How can a nanobody satisfy a site where oily rings and charged groups lie side by side? On this target, a NUDIX domain-containing protein, phenylalanines sit near an aspartate, histidines and lysine-bearing loops, so a binder must cover nonpolar surface without stranding polar groups. All structures and binding outcomes here are computed predictions, with no affinity measurements behind them.

The target sequence is: MKTQKFPHPTVGALIFNPEGKMLLVRTHKFHNKYVVPGGHIEVGEKMTDALIREAKEETGLDIYDLEFIFFQEFIQNKSFWKNMHFIFFDFACKTDSSDVILNNEAQSYVWVTLDEALELPIDSYTGNAIRELMKKREK

The starting nanobody is: QVQLVESGGGLVRTGGSLRLSCAASGSTFDIFAFKWYRQAPGLQREWIATIDSDGEIDYASSVEGRFTGSRENEETVYLYLNNLEPEDTAVYYCEVSLGPRGPSYWGQGTQVTVSS

The predicted pose of the binder on its target:
């Protein structure tokens, strides 16, 4: 019997390389738009551990210096489909390498500045996270 | 926690048609997208189509106009393969993504063989 009674918590990683550029991955799941790596928080897993795990699985990168940015809510109430409700906990973080090894989740990647990212075809939630981080880093 | 079963593959002559299906079971309420891929011998998996939570469908250029996706309900999608050519011979896979950031699950695949 399928019953889902709770919002699903997720994490997203804004990963910065030694040159200070941020990783975006491109995925067919989002109509070939750029998104940040991320995934579900599993039962019994701290969200920072989930972020480290998802970054490693999706990009091959080891991340550190996790900084919480904010949360967002993905809520979809389409009549054809059941209601979907996800909570995005987004973090900035660092890595020591630019050498990405993608799994099947994404088809390509780029390293960009935050300003360059906003000029790419990014999904709106990724854009929100980038703009929020830029606000936090202003003088 | 989602299981996928593809079906509908088989042997068909050039110019023929098949309908593939993909049925999901388990914790399916989070299905964000169904995707179809294929893998011919010796080649990498090729993305064919994505059917999103709104019912929007994107196709790879290699199959656009010949293949049509449809979504029966929250757990079942079809892929109609028309005007099949020998180059369409492959194992066809279904994948689901659970939510915008969730994990993906793959089926076992269904063989499509197109003879001259």
């Amino acid at each position: 019997m399928k019953t889902q009674k709770f919002p699903h918590p997720t994490v997203g990683a804004l990963i910065f390389n030694p040159e200070g550029k941020m990783l975006l991955v491109r995925t067919h799941k989002f109509h070939n738009k750029y998104v940040v790596p991320g995934g579900h928080i599993e039962v019994g897993e701290k969200m920072t551990d989930a972020l480290i795990r998802e970054a490693k699985e999706e990009t091959g990168l080891d991340i550190y210096d996790l900084e919480f940015i904010f949360f967002q809510e993905f809520i979809q109430n389409k009549s054809f489909w059941k209601n979907m409700h996800f909570i995005f906990f987004d973090f900035a973080c660092k890595t020591d390498s630019s050498d990405v090894i993608l799994n099947n989740e994404a088809q390509s990647y780029v390293w960009v500045t935050l300003d360059e990212a906003l000029e790419l075809p990014i999904d709106s939630y990724t854009g929100n996270a980038i703009r929020e981080l830029m606000k936090k880093r202003e003088k | 926690q989602v299981q996928l079963v593809e079906s509908g593959g088989g042997l068909v002559r050039t110019g023929g048609s098949l309908r593939l299906s993909c049925a999901a079971s388990g914790s399916t309420f989070d299905i964000f997208a169904f995707k179809w891929y294929r893998q011919a011998p010796g080649l990498q998996r090729e993305w064919i189509a994505t059917i999103d939570s709104d019912g929007e469908i994107d196709y790879a250029s290699s199959v656009e106009g010949r293949f049509t996706g449809s979504r029966e309900n929250e757990e079942t999608v079809y892929l109609y393969l028309n005007n099949l050519e020998p180059e369409d011979t492959a194992v066809y896979y279904c994948e689901v993504s659970l939510g915008p950031r969730g994990p993906s699950y793959w089926g076992q695949g269904t063989q499509v063989t197109v003879s001259s």

Numbering is sequential along each chain, not by an antibody scheme. At the start, the binder's CDR3 loop places P100 among target phenylalanines and R101 beside target D90. CDR1 meets target Q4, H8 and F86, while CDR2 meets target H31, Q76 and W81. Every mutation is in the binder, and each mutant is made from, and compared with, the best design so far.

What happens when T28A in CDR1 is combined with G102Y in CDR3? Predicted binding is reduced, and the starting design stays. T28 only grazes target K2, and G102 lies close to target K29, H40 and E105. The mutant cannot be placed reliably on the target. A tyrosine ring may need more room than the glycine's position offers, but its effect cannot be separated from that of T28A.

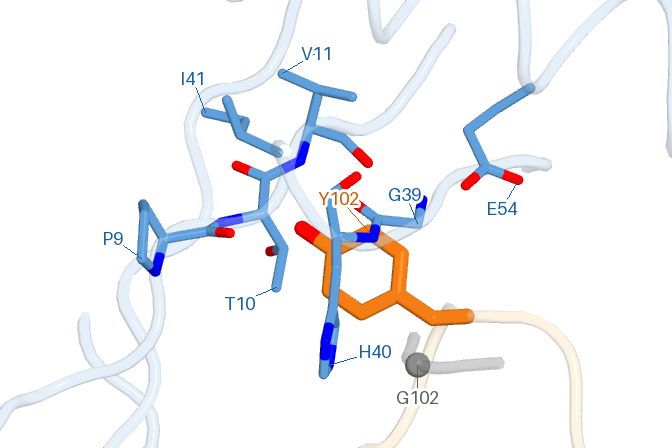
G102Y is laid onto the earlier design's pose, with the old side chain gray, the new one orange and target residues, including T10, G39 and H40, blue. Only one of the repeated predictions is pictured each time, with dashes for its possible hydrogen bonds; the description keeps to bonds found in a majority of the models.

How does D54T in CDR2 fare? Predicted binding is improved, and T54 is carried forward. The aspartate makes only glancing contact with target Q76, K78 and W81, and the threonine likewise just brushes Q76 and W81. A neutral side chain may be easier to accommodate at this edge, though the contacts do not explain the gain.

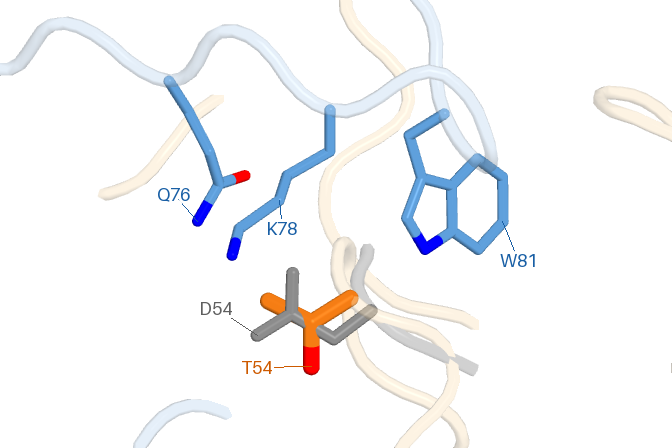
D54T is shown with target Q76, K78 and W81.

What does P100I do in CDR3? It is predicted to weaken binding, so proline stays. Both residues nestle against target F30, F74, F86 and F88, but isoleucine lacks proline's backbone hydrogen bond to target K29. Binder F29 also loses target Q4, and binder D30 loses target H8 and F86. Hydrophobicity alone seems insufficient, perhaps because proline's ring also sets the shape of the loop.

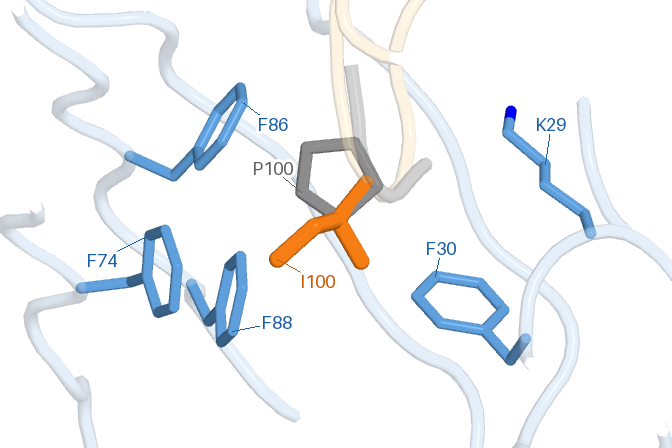
P100I appears among target K29, F30, F74, F86 and F88.

What follows from pairing F29Y in CDR1 with D58E in CDR2? The modelled interface deteriorates sharply, and neither mutation is kept. Beforehand, F29 rests against target T3, Q4 and H8, while D58 hydrogen-bonds to target H31. Afterwards, no dependable arrangement emerges. An added hydroxyl or a longer acidic side chain could disturb those contacts, but the pair does not reveal which matters.

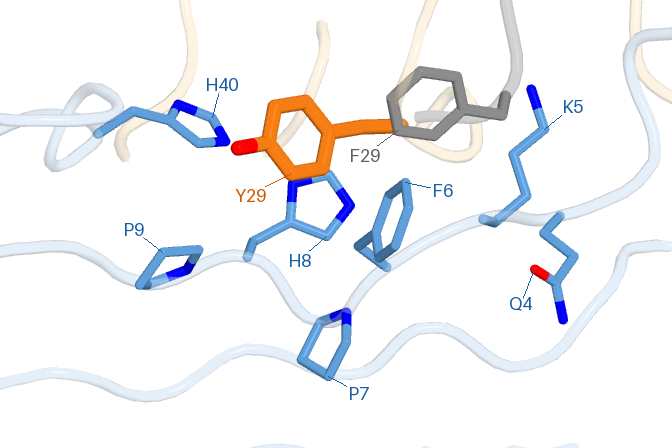
F29Y is shown near target Q4, H8 and H40.

How does the design respond to G102R alone? Predicted binding is reduced, and glycine is retained. G102 lightly contacts target K29, H40 and E105, whereas the arginine mutant has no trustworthy placement. Although the nearby glutamate could in principle pair with arginine, the result suggests that space or glycine's backbone freedom counts for more.

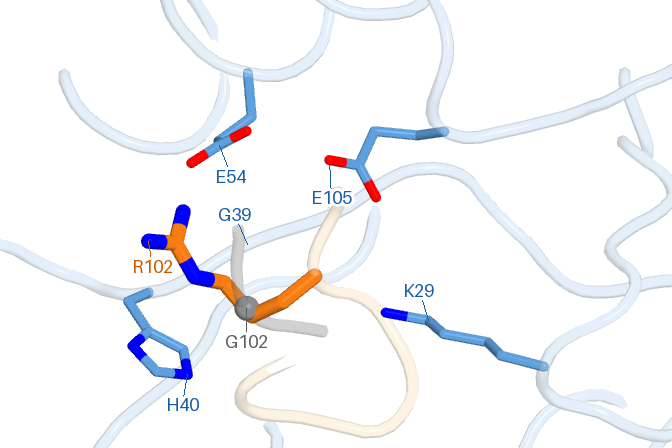
G102R is overlaid on the earlier design's pose near target K29, H40 and E105.

What is the effect of E56S in CDR2? Predicted binding is essentially unchanged, and the best design so far keeps E56. Glutamate lies against target H31, which the shorter serine hardly reaches, and binder E74 loses its contact with target W81. Neither contact appears to contribute much in this setting.

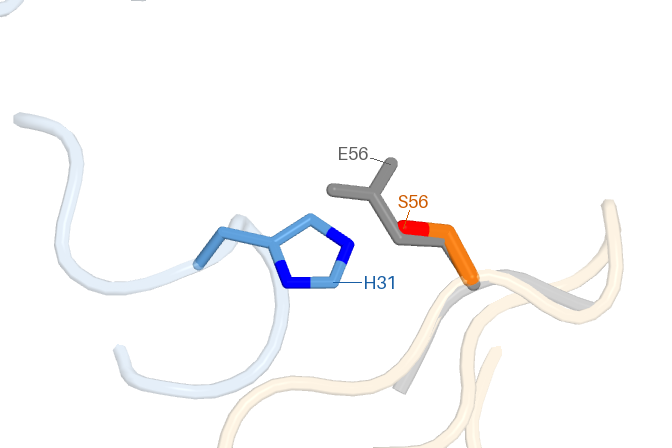
E56S is shown beside target H31.

What happens with P100S? This mutation is predicted to impair binding severely and is set aside. Proline fits against target F30, F74, F86 and F88 and makes a backbone hydrogen bond to target K29, while the serine mutant finds no convincing fit. A small, polar residue probably sacrifices both the nonpolar contact and the backbone constraint, which would explain why it fares worse than isoleucine.

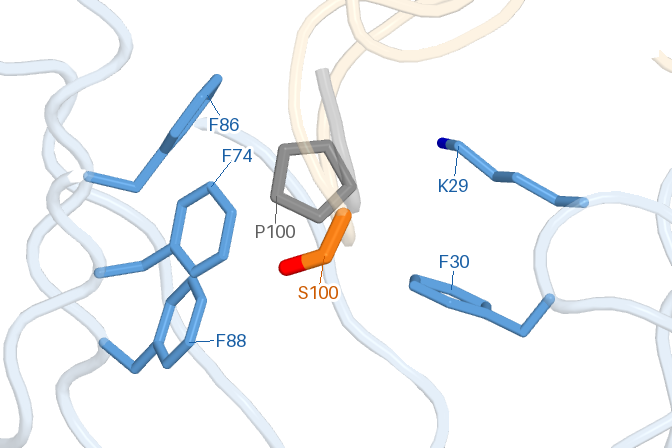
P100S is drawn with target K29, F30, F74, F86 and F88.

How does S104R, further along CDR3, turn out? Predicted binding is greatly reduced, so S104 remains. Serine is hydrogen-bonded to target E105 through both side-chain and backbone contacts. The mutant's position is too uncertain to assign new ones. Arginine complements the glutamate's charge, but it may be far too long for a spacing that suits a hydroxyl.

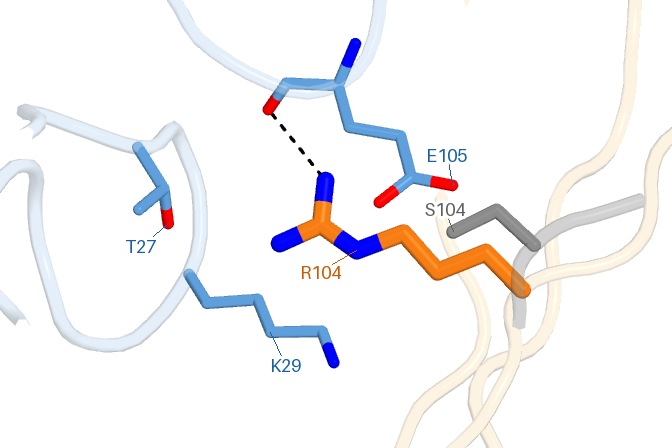
S104R appears with target T27, K29 and E105.

What do D30Q and K35W do together in CDR1? They are predicted to weaken binding, and both are dropped. D30 hydrogen-bonds to target H8 and leans on target F86, while K35 only skims target H28 and K29. Altered hydrogen bonding or the bulk of tryptophan could be responsible, but without a reliable model of the complex or separate mutants, the cause stays open.

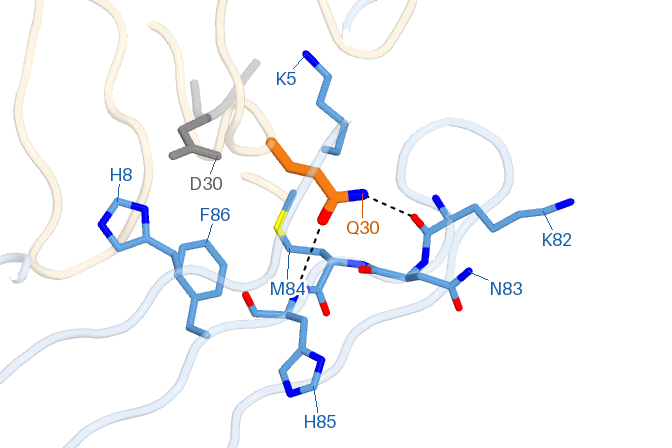
D30Q is shown near target H8, M84 and F86.

What comes of R101H in CDR3? The modelled interface deteriorates greatly, and arginine stays. R101 extends along target T10, V11, G39 and F88, hydrogen-bonds to T10 and the V11 backbone, and forms a salt bridge with target D90. The histidine mutant has no well-defined placement. Being shorter and mostly neutral, histidine probably cannot reproduce that combination of reach and charge.

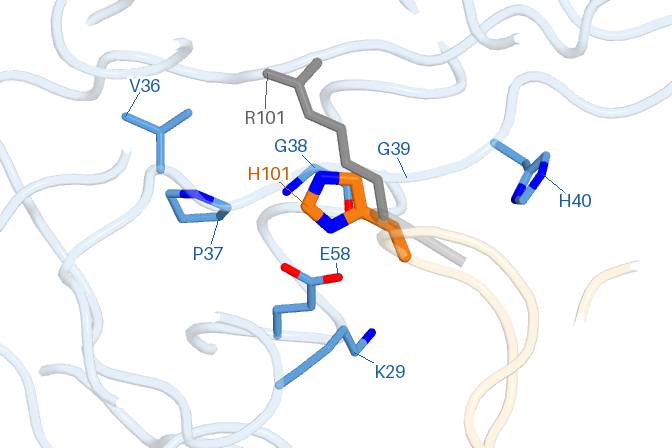
R101H is drawn near target V36, G38, G39 and H40.

How does the combination of F29I and P100V perform? Predicted binding is much reduced, and neither mutation goes forward. The pair replaces the ring lying against target T3, Q4 and H8 as well as the proline among the target's phenylalanines, and the new contacts cannot be read with confidence. The other proline replacements make P100V a plausible cause, although F29I may contribute.

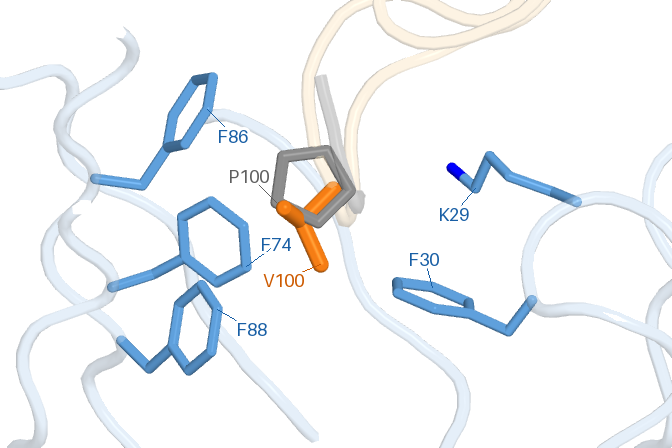
P100V appears with target K29, F30, F74, F86 and F88.

What if S53M in CDR2 accompanies P100R? The pair is predicted to impair binding and is discarded. S53 hydrogen-bonds to target Q76, makes a backbone hydrogen bond to target W81, and touches W81 and M84. Methionine lacks its hydroxyl, while arginine brings charge to the position facing the target's aromatic cluster. Either could be costly, but the mutant gives no dependable structure to check.

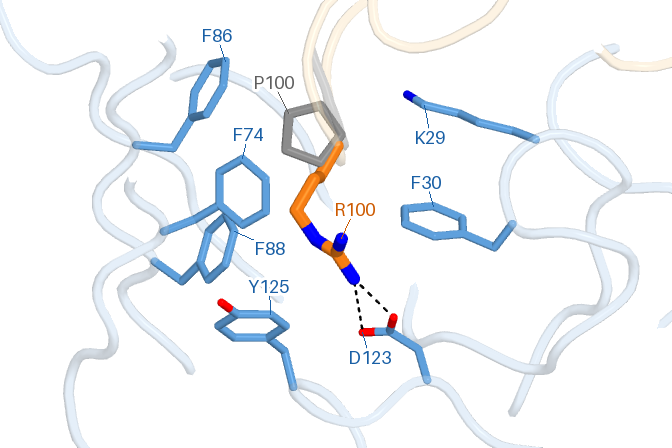
P100R is shown with target F30, F74, F86, F88, D123 and Y125.

What results from T50A with E56D, both in CDR2? Predicted binding is reduced, leaving the best design so far as it is. A50 settles against target H28, which threonine only grazes, but D56 largely gives up the glutamate's contact with target H31. Elsewhere, binder T28 gains a backbone hydrogen bond to target K82, while hydrogen bonds from binder G99 to target K29 and from binder R101 to target T10 disappear. The losses may outweigh the gains, though neither mutation can be singled out.

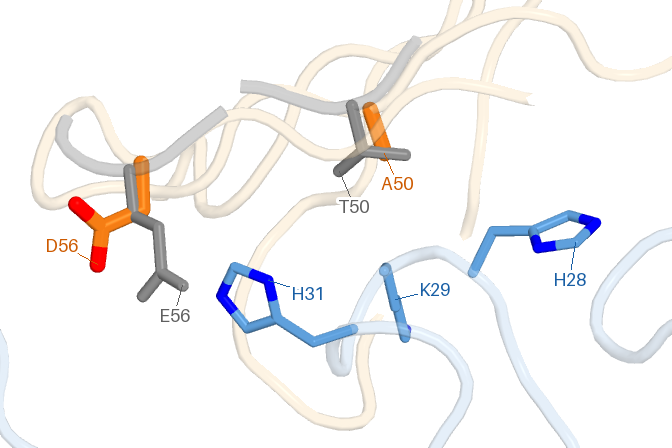
T50A and E56D are drawn with target H28, K29 and H31.

How does D30L fare alongside E56S? The modelled interface improves, and both mutations join T54. Position 30 trades its hydrogen bond to target H8 and its contact with F86 for leucine packing against target K2, Q4, W81 and M84, while S56 scarcely reaches target H31. Binder S27, Y37 and E74 gain contacts with target K2, H28 and M1, respectively, although binder F29 loses target Q4 and binder G99 loses its bond to target K29. Since E56S alone is about neutral, leucine is the likely source of the gain, perhaps by covering nonpolar surface that suits aspartate poorly.

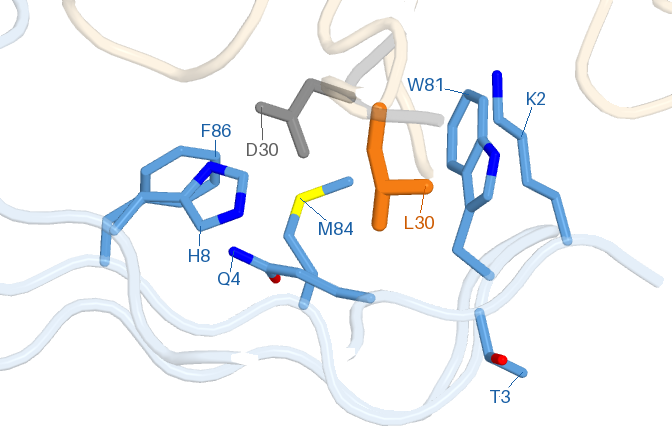
D30L appears among target K2, Q4, H8, W81, M84 and F86.

What happens when CDR1 receives F29D and A33V? Together they are predicted to strengthen binding, and both are kept. F29 lies against target H8 and H40, whereas D29 contacts target K2 and T3 and makes a backbone hydrogen bond to target K82. V33 touches target K29, as alanine does. Binder L30 moves from target K2 and W81 to H8 and F86, binder F32 gains target M84, and binder S27 loses its bond to target K2. Aspartate may suit the neighbouring lysines and valine may fill space better, but their shares are unresolved.

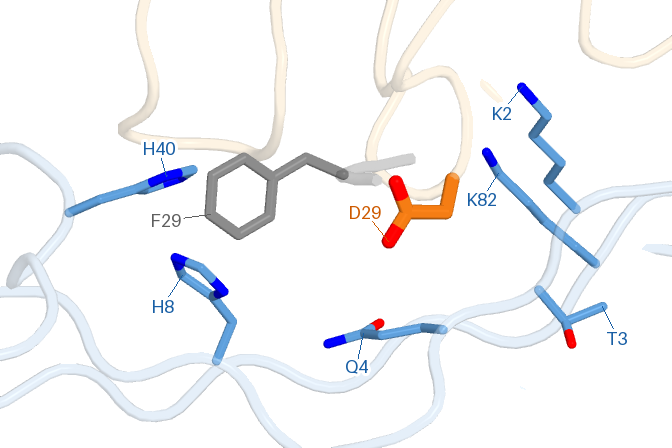
F29D is shown with target K2, T3, H8, H40 and K82.

What does G102T do to this design? Predicted binding is sharply reduced, so glycine stays. In the best design so far, G102 makes backbone hydrogen bonds to target K29 and H40. Threonine instead presses against target G39 and H40, and the binder shifts. New contacts arise, including binder K35 with target N32, but binder L30 loses target Q4 and F86, and binder F32 loses target K29. As with tyrosine and arginine, a side chain here seems to interfere with a close backbone approach.

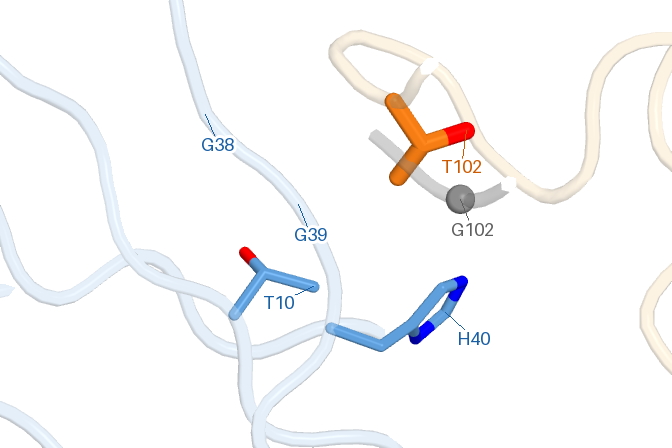
G102T is drawn with target T10, G38, G39 and H40.

How does S53N affect the complex? Predicted binding stays about the same, and S53 is retained. Both side chains hydrogen-bond to target Q76, while the backbone hydrogen bond moves from target S79 to F80. Either small polar residue appears able to do this job.

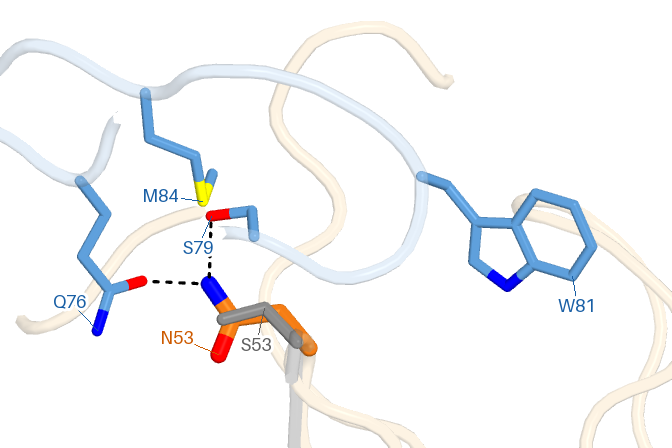
S53N appears beside target Q76, S79, W81 and M84.

What is the result of D52F in CDR2? It is predicted to improve binding and is carried forward. Aspartate hydrogen-bonds to target H31, whereas phenylalanine lies against both H31 and target K29. Binder K35 and T50 lose contacts with target H28, and binder S97 loses target K29. Laying a ring against the histidine and the lysine's hydrocarbon stem plausibly more than repays those losses.

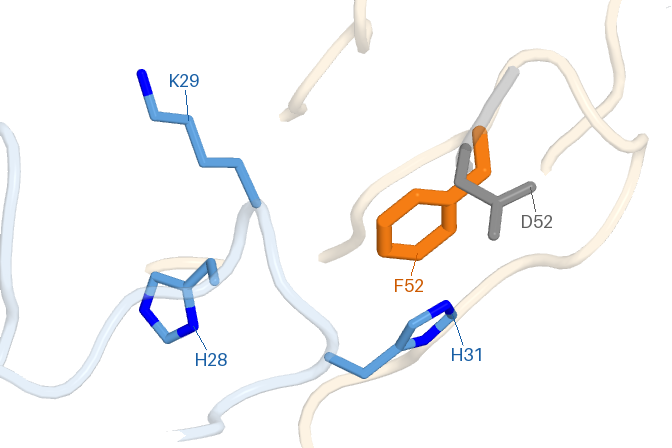
D52F is shown with target H28, K29 and H31.

The best design overall carries F29D, D30L, A33V, D52F, D54T and E56S. Its predicted binding is greatly improved over the start, and its interface is modelled with confidence.

Its sequence is: QVQLVESGGGLVRTGGSLRLSCAASGSTDLIFVFKWYRQAPGLQREWIATIFSTGSIDYASSVEGRFTGSRENEETVYLYLNNLEPEDTAVYYCEVSLGPRGPSYWGQGTQVTVSS

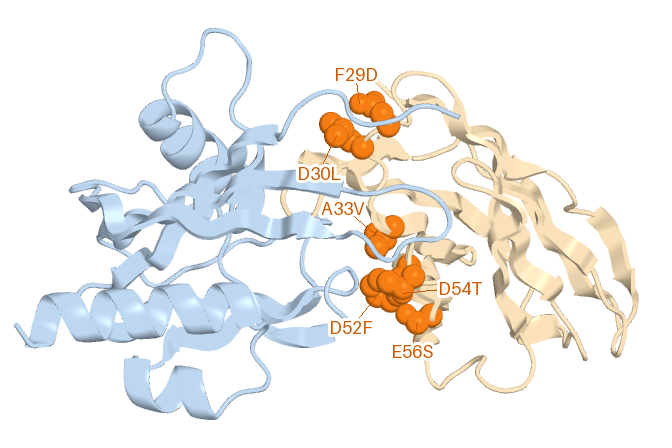
The whole final complex shows the target in pale blue and the binder in pale orange, with side chains that differ from the start as orange spheres.

For this target, the predictions favor a CDR3 that keeps P100 against target F30, F74, F86 and F88, R101 paired with target D90, G102 bonded through the backbone to target K29, and S104 hydrogen-bonded to target E105. They disfavor every replacement tried at these positions, even those that preserve hydrophobicity or offer a complementary charge.

Around that core, they favor nonpolar side chains on the binder: leucine at 30 against target Q4, H8 and F86, and phenylalanine at 52 against target K29 and H31, alongside the unchanged F32. Binder D29 and V33 are supported as a pair. Position 53 accepts serine or asparagine as a partner for target Q76, position 54 prefers threonine to aspartate, and position 56 tolerates serine. Binder D58 is reasonably left bonded to target H31, though it is never varied alone. Above all, the predictions argue against losing the proline at 100, shortening the arginine at 101, or adding bulk at 102 and 104.